# Nanobody variants against a Bacillus cereus group DUF6166 domain-containing protein

Target sequence: MIAVKLSRTKDGDAVVEGVEHKMKYHSPSGFEFGYGGSGPADLAYNILLKYVKNMDIISTKYQQFKWDVIAAIPETGGVITVETIRDWVKVNIPEVDVDTLTWG

Starting nanobody, numbered sequentially along the chain: QVQLQESGGGLVQAGGSLRLSCAASGHNILEFIMGWFRQAPGKEREFVGAIHLLIGRTSYADSVKDRFTISRDNAKNTVYLEMNNLKPEDTAVYYCAARRLGGPPSLSGFPPDYWGQGTQVTVSS

Structure prediction before any mutation:
Amino acid sequence: MIAVKLSRTKDGDAVVEGVEHKMKYHSPSGFEFGYGGSGPADLAYNILLKYVKNMDIISTKYQQFKWDVIAAIPETGGVITVETIRDWVKVNIPEVDVDTLTWG
Amino acid sequence: QVQLQESGGGLVQAGGSLRLSCAASGHNILEFIMGWFRQAPGKEREFVGAIHLLIGRTSYADSVKDRFTISRDNAKNTVYLEMNNLKPEDTAVYYCAARRLGGPPSLSGFPPDYWGQGTQVTVSS
């Protein structure tokens, strides 16, 4: 199941579908992906916010999610599946029971 | 510390196929980039291929591209190397290797932090 779809316009601008820009902590130009930076950090935060919802936990974990998932997507585009997010949370946030979260 | 145990090596005729397994213990394979290196007698250890376990991206050495495939079974905490159309020059000790995620995710040569003990593959002519 696709959670986030990532692509680029002809001019190279990131297009990110499936997650809202609720929190803009790092990047005035919005979301980015495929590397480690401010746009990727905001994307990581907002993906975790959608599924985990506990901001104290997210604040300690989103930079790791950036490196493990966001930076690993090809700069040309890709998808992040719900299964990838769930698996990452299960391994890296063991204090959260992934079966109690909403993944749909 | 992750511990890596290879299996499935052996003797095979040229043109044949073999599947190597790398069972990980102590950590979930989703924490890593994992892959394979090989070392023939008198030669340096060389990169064969790698997989990013969370996102599924793969990279292969040119010498094995289109003949070898890396796959995984997350439930068994195991990574595989499927080797097809084997040639005598594929004869080597094959090593499973891993690098913990947490930094820039390069697959090219990946450099590993952890190594298995190796399994011998011998391809007869």

All structures and effects on binding described here come from computation, not experiment.

## Loop contacts along the target helices

The first mutant makes the swaps L30N, G102W and P104L in the starting binder, which serves as the template. L30 rests against target D87 and V91, the G102 backbone hydrogen-bonds to target D68, and P104 lies on target W67. Judged against the template, the mutant's predicted hold is far looser. No reliable bound structure emerges, possibly because tryptophan distorts a CDR3 turn suited to glycine.

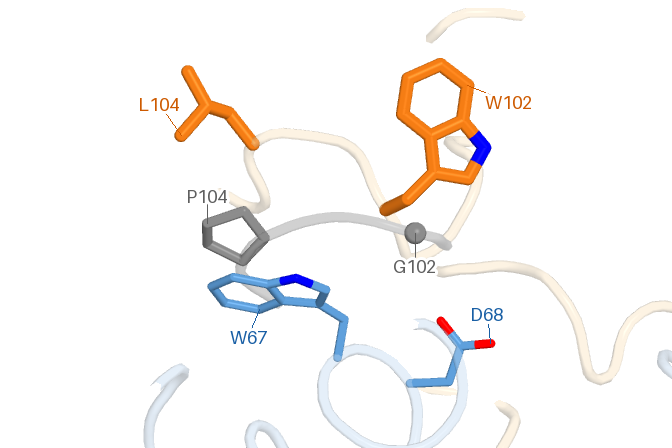
G102W and P104L overlaid on the template pose near target W67 and D68, with old side chains gray, new ones orange and target residues blue. The close-ups each come from a single predicted structure, whose polar contacts are dashed; only those that persist from model to model count as bonds in the text.

I55W replaces a CDR2 residue touching target A72, and G103W a CDR3 residue grazing target W67. The result is likely a far poorer binder than the template. Its position on the target is uncertain, and two indole rings may be more than these sites can hold.

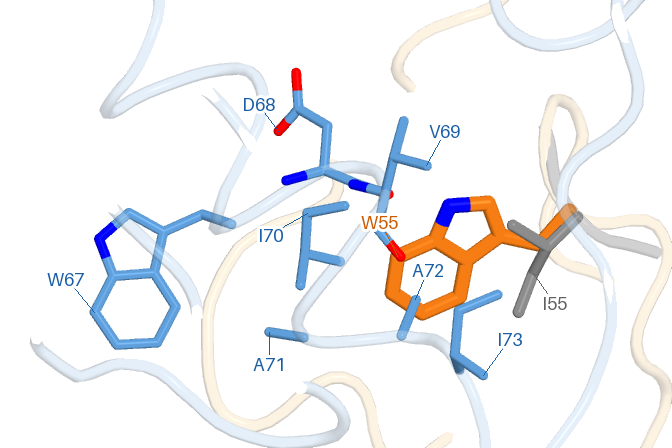
I55W overlaid on the template pose beside target W67 to I73.

L54W is combined with G102Y and P104L. L54 contacts target W88 and hydrogen-bonds through its backbone to target T84, while the CDR3 pair meets target D68 and W67. Predicted affinity stands far below that of the template. No dependable complex is available to explain this, although all three swaps add bulk at existing contacts.

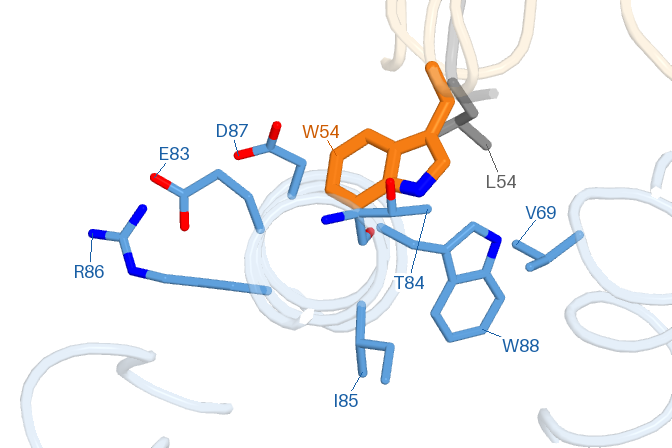
L54W overlaid on the template pose near target T84, D87 and W88.

N28T, R57Y and P105K span all three loops. N28 skims target V91, R57 hydrogen-bonds to the target A72 backbone and lies against target P74, and P105 covers target A71 and A72. These swaps greatly weaken modelled binding. The placement becomes unreliable, leaving the responsible swap unidentified.

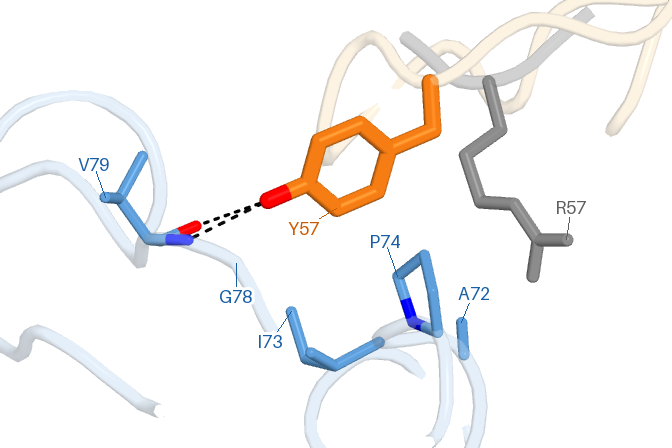
R57Y with target A72, I73 and P74.

L30H, L54M and R57M alter the side chains facing target D87 and V91, target W88, and target A72 and P74, respectively. Under these swaps, predicted binding is much worse, with no well-defined pose. Trading two leucines for a polar ring and a flexible chain may loosen the hydrophobic fit.

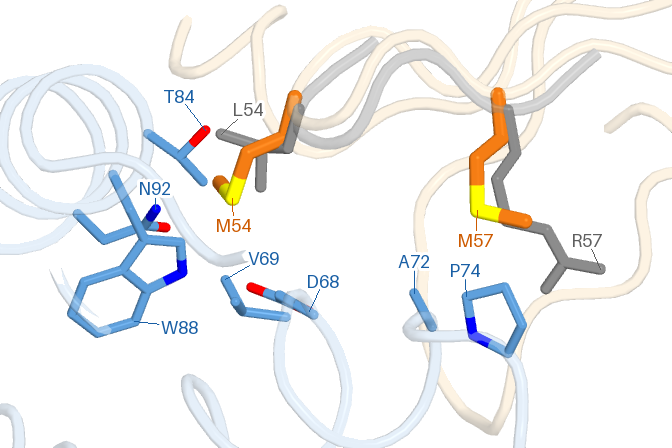
R57M and L54M overlaid on the template pose near target A72, P74 and W88.

M34V changes a residue with no stable target contact, and P105V removes the proline on target A71 and A72. Compared with the template, the computed hold is looser. Neither valine engages the target steadily, so the cost could reflect lost proline packing or altered support for CDR1.

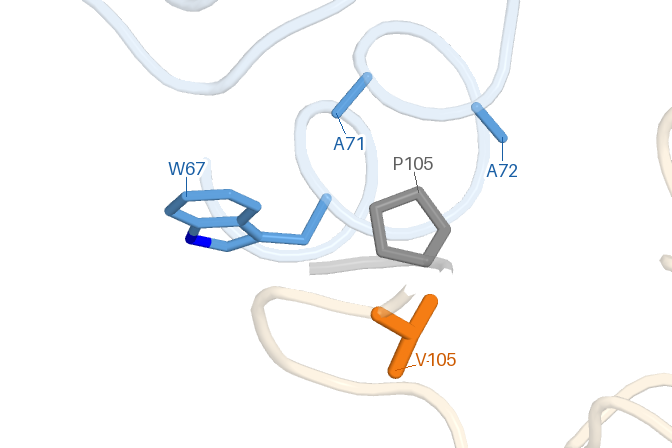
P105V with target W67, A71 and A72.

## The CDR1 edge and neighboring loops

N28T and E31K both lie in CDR1, where N28 only brushes target V91 and E31 rests against it. This mutant is likely a better binder and becomes the template. T28 now sits properly against target V91, and K31 keeps its predecessor's contact. The threonine methyl group plausibly suits the valine, while lysine may complement an acidic surface that includes target D87. No salt bridge appears, however, and neither swap can be credited alone.

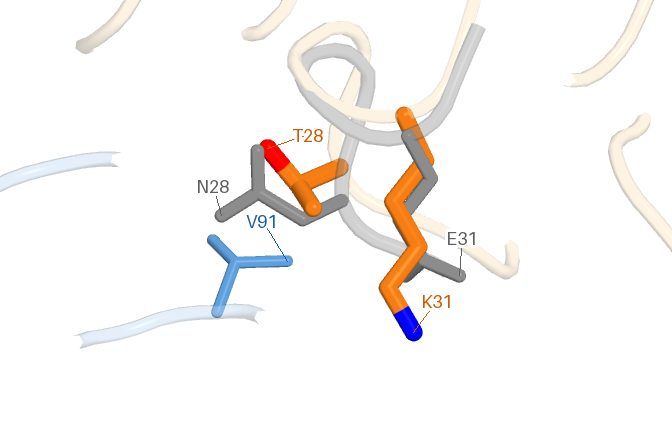
E31K and N28T beside target V91.

G102H and P105W put rings where G102 bonds to target D68 and P105 meets target A71 and A72. Expected affinity falls far below that of the new template, and the binder cannot be placed with confidence. As with tryptophan and tyrosine at position 102, the loop may need the small size or backbone freedom of glycine.

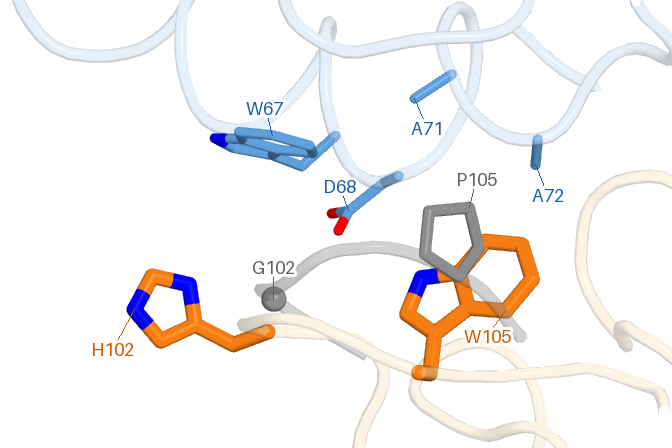
P105W and G102H overlaid on the template pose near target D68, A71 and A72.

The next mutant carries L54M, R57Q and G103S. In this template L54 nestles among target D68, V69, T84 and W88, R57 engages target A72 and P74, and G103 grazes target W67. Together the swaps weaken predicted binding. M54 retains only target T84 and W88, Q57 keeps target P74 but loses the hydrogen bond, and S103 adds nothing. Thinner CDR2 contact is a likely cause.

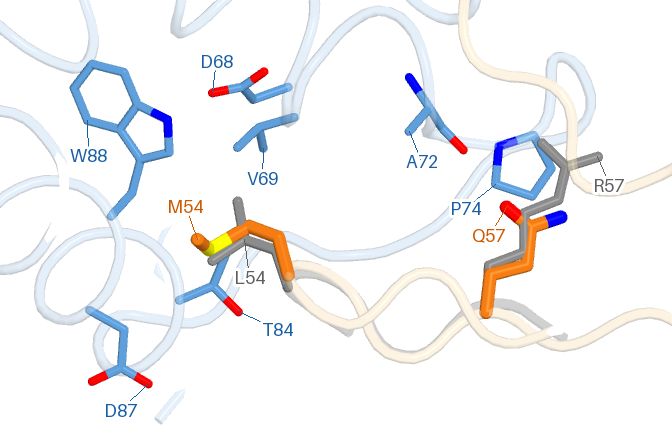
L54M and R57Q with target V69, A72, P74, T84 and W88.

T28L and L30Y change two residues on target V91, while L54Q changes the leucine beside target V69 and W88. With these swaps, modelled binding is far worse. No trustworthy pose remains, but a polar amide would be an unfavorable replacement for leucine in such nonpolar surroundings.

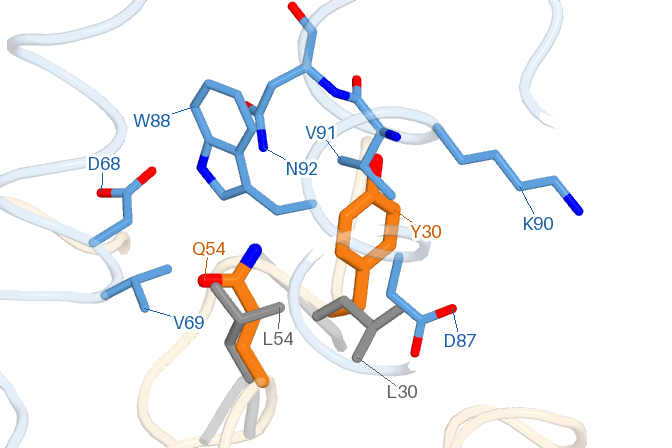
L54Q and L30Y overlaid on the template pose near target D87, W88 and V91.

## The CDR3 flank and the contacts around target A72

L53V and G109N affect residues without steady target contacts, and P105V again replaces the proline on target A71 and A72. Against the template, the predicted hold is firmer, and all three swaps are carried forward. None of the new residues touches the target consistently, but L54 gains target D87 and loses target D68. The benefit may be indirect, through loop shape. P105V also appeared in a poorer mutant, so its effect cannot be read apart from its companions.

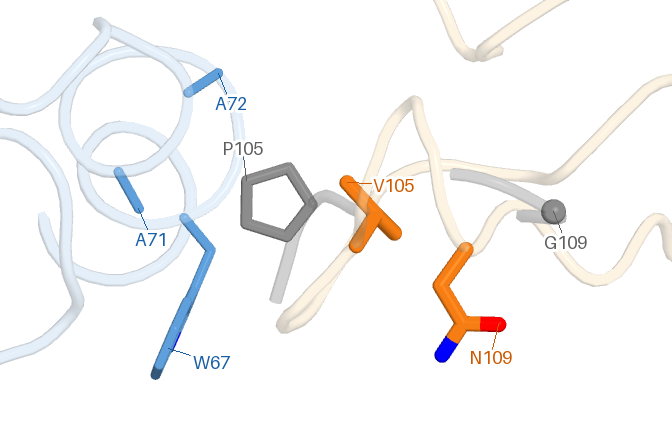
P105V and G109N with target W67, A71 and A72.

L30A, I55V and R57K shorten the side chains on target D87 and V91, target A72, and target A72 and P74, respectively. The mutant is expected to be a much poorer binder than the template. Its bound arrangement is unresolved, which suggests that trimming several contacts at once is costly even when the chemistry stays similar.

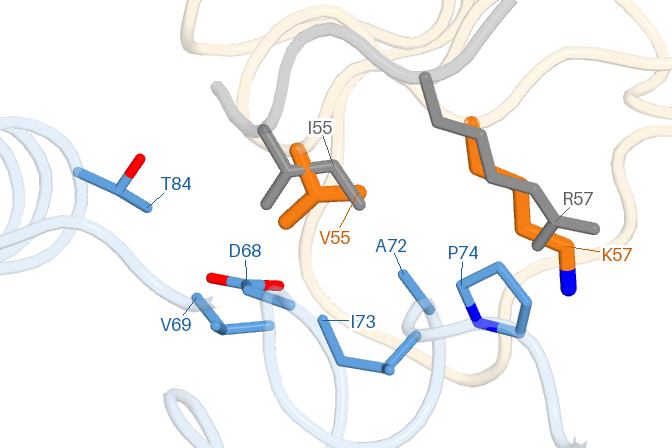
I55V and R57K near target V69, A72 and P74.

S108T, F110L and P111I alter a CDR3 stretch that makes no lasting contact with the target. Computed affinity rises above that of the template, and this mutant takes its place. The new residues also stay off the target, so contacts do not explain the gain. Replacing proline might let the loop settle more favorably.

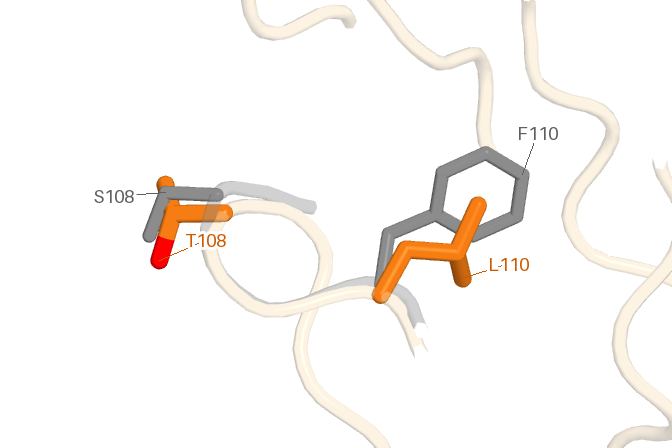
S108T and F110L, with no target residue near enough to draw.

H52L and P104Y come next. H52 hydrogen-bonds to the target D68 backbone and touches target A72, while P104 lies on target W67. These CDR2 and CDR3 swaps sharply weaken predicted binding and leave no credible pose. A leucine side chain cannot supply the hydrogen bond, and tyrosine, like leucine earlier, lacks the backbone constraint of P104. Either loss could matter.

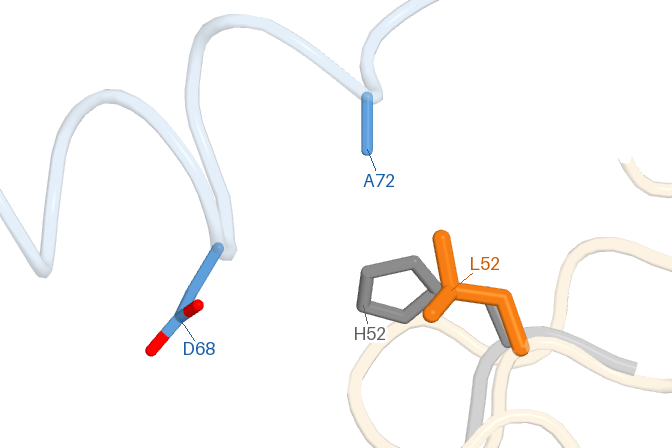
H52L beside target D68 and A72.

T28W, H52R and G103W enlarge residues at target V91, target D68 and A72, and the edge of target W67, respectively. Under this combination, computed binding is much worse. The binder has no settled placement, and crowding is plausible, as in the earlier G103W mutant.

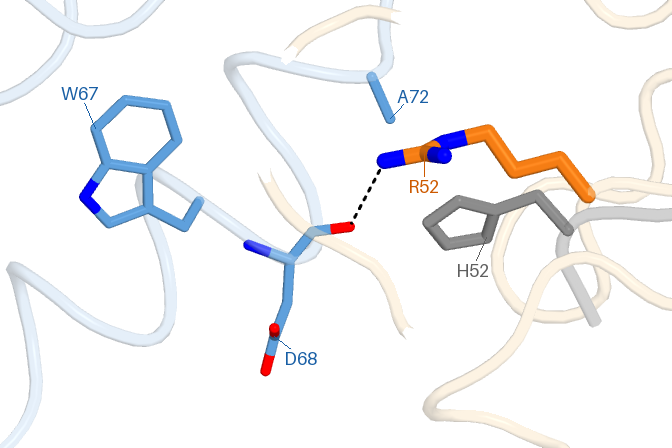
H52R with target W67, D68 and A72.

## CDR1 and CDR2 side chains

F32Y modifies a residue lacking steady target contact, and I55L reshapes the side chain on target A72. The modelled hold is about as firm as that of the template, which is retained. Y32 stays off the target and L55 preserves the contact, suggesting that either aliphatic isomer fits.

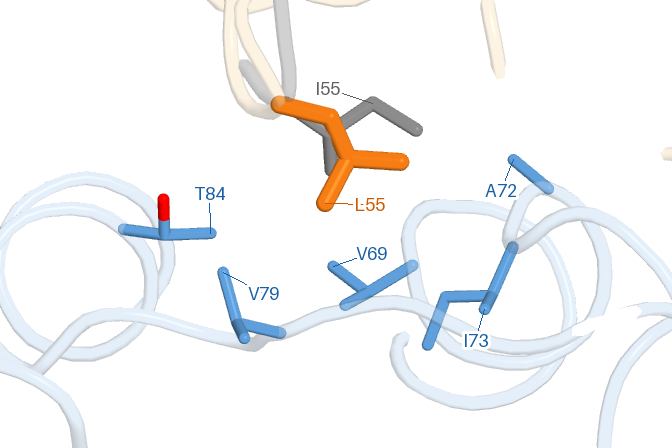
I55L among target V69, A72 and I73.

T28N, K31E and I111P restore three starting residues. T28 and K31 lean on target V91, whereas I111 has no stable partner on the target. The mutant is likely a far poorer binder than the template. N28 again only skims target V91, E31 still contacts it, and P111 remains apart. This supports the value of the three replaced residues as a group, without separating their contributions.

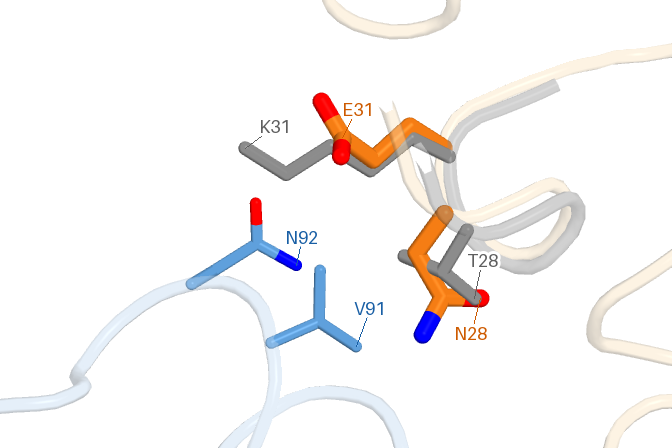
K31E and T28N beside target V91 and N92.

H52R, L54V and R57L all fall in CDR2. H52 and R57 bond to the backbone of target D68 and A72, respectively, and L54 contacts target T84, D87 and W88. Predicted affinity stands below that of the template. R52 preserves the histidine's contacts, and V54 keeps its backbone bond to target T84 but packs against target W88 alone. L57 retains only target P74. Elsewhere, I55 gains target V69 and G102 loses its bond to target D68. The losses at positions 54 and 102 may explain the decline.

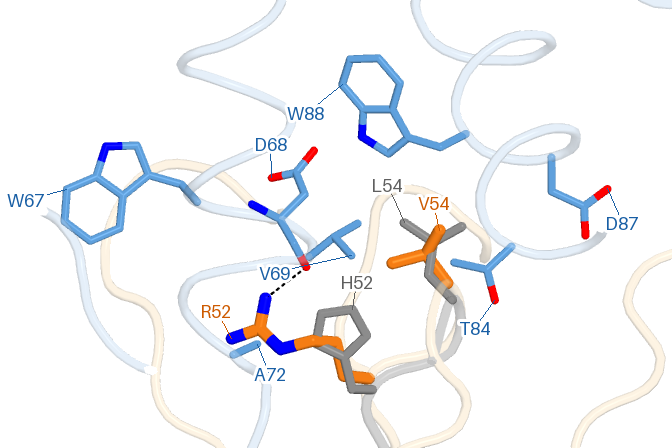
L54V and H52R with target D68, A72, T84, D87 and W88.

I55L, R57L and G103I change the two residues on target A72 and the glycine grazing target W67. These swaps leave predicted binding about as it is, and the template stays. L55 reaches both target V69 and A72, L57 keeps target P74 without the hydrogen bond, and I103 remains marginal. The arginine's bond thus seems either dispensable or offset by the added packing.

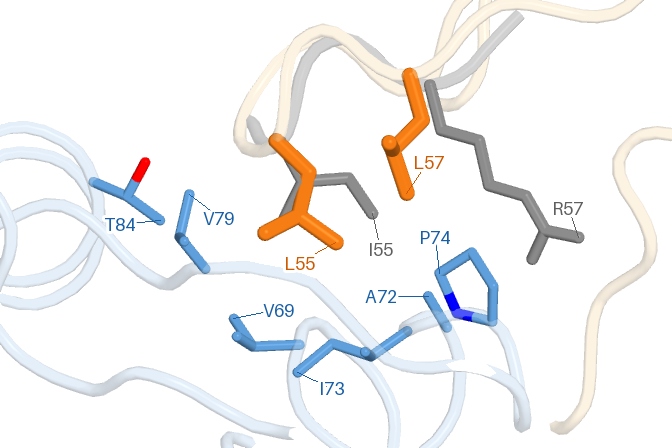
I55L and R57L with target V69, A72 and P74.

## The interface as a whole

The best design carries N28T, E31K, L53V, P105V, S108T, G109N, F110L and P111I. Its interface is modelled with confidence, and it is predicted to bind far better than the starting nanobody.

Final sequence: QVQLQESGGGLVQAGGSLRLSCAASGHTILKFIMGWFRQAPGKEREFVGAIHVLIGRTSYADSVKDRFTISRDNAKNTVYLEMNNLKPEDTAVYYCAARRLGGPVSLTNLIPDYWGQGTQVTVSS

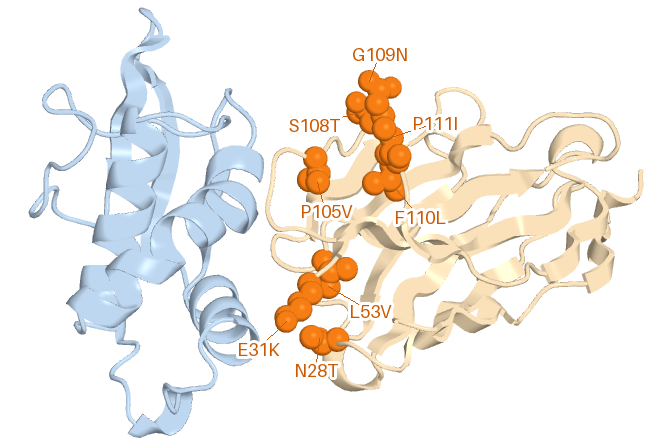
The final complex, with the target pale blue, the binder pale orange and side chains that differ from the start as orange spheres.

The predictions favor modestly sized, largely nonpolar contacts along the target helices, anchored by hydrogen bonds involving backbone atoms. In CDR1, that means T28, L30 and K31 around target V91. In CDR2, leucine is preferred at position 54 against target T84, D87 and W88, with a donor such as H52 for the target D68 backbone and isoleucine or leucine at position 55 on target A72. R57 spans target A72 and P74, although leucine is tolerated there alongside I55L and G103I. In CDR3, L101 and G102 meet target D68 and P104 meets target W67, while the noncontacting stretch beyond them offers room for improvement.

The predictions disfavor combinations that put large aromatic residues at contact positions, replace G102, P104 or the leucines at 30 and 54, or shorten several contacting side chains together. Because every mutant contains several swaps, these preferences are better established for combinations than for single residues.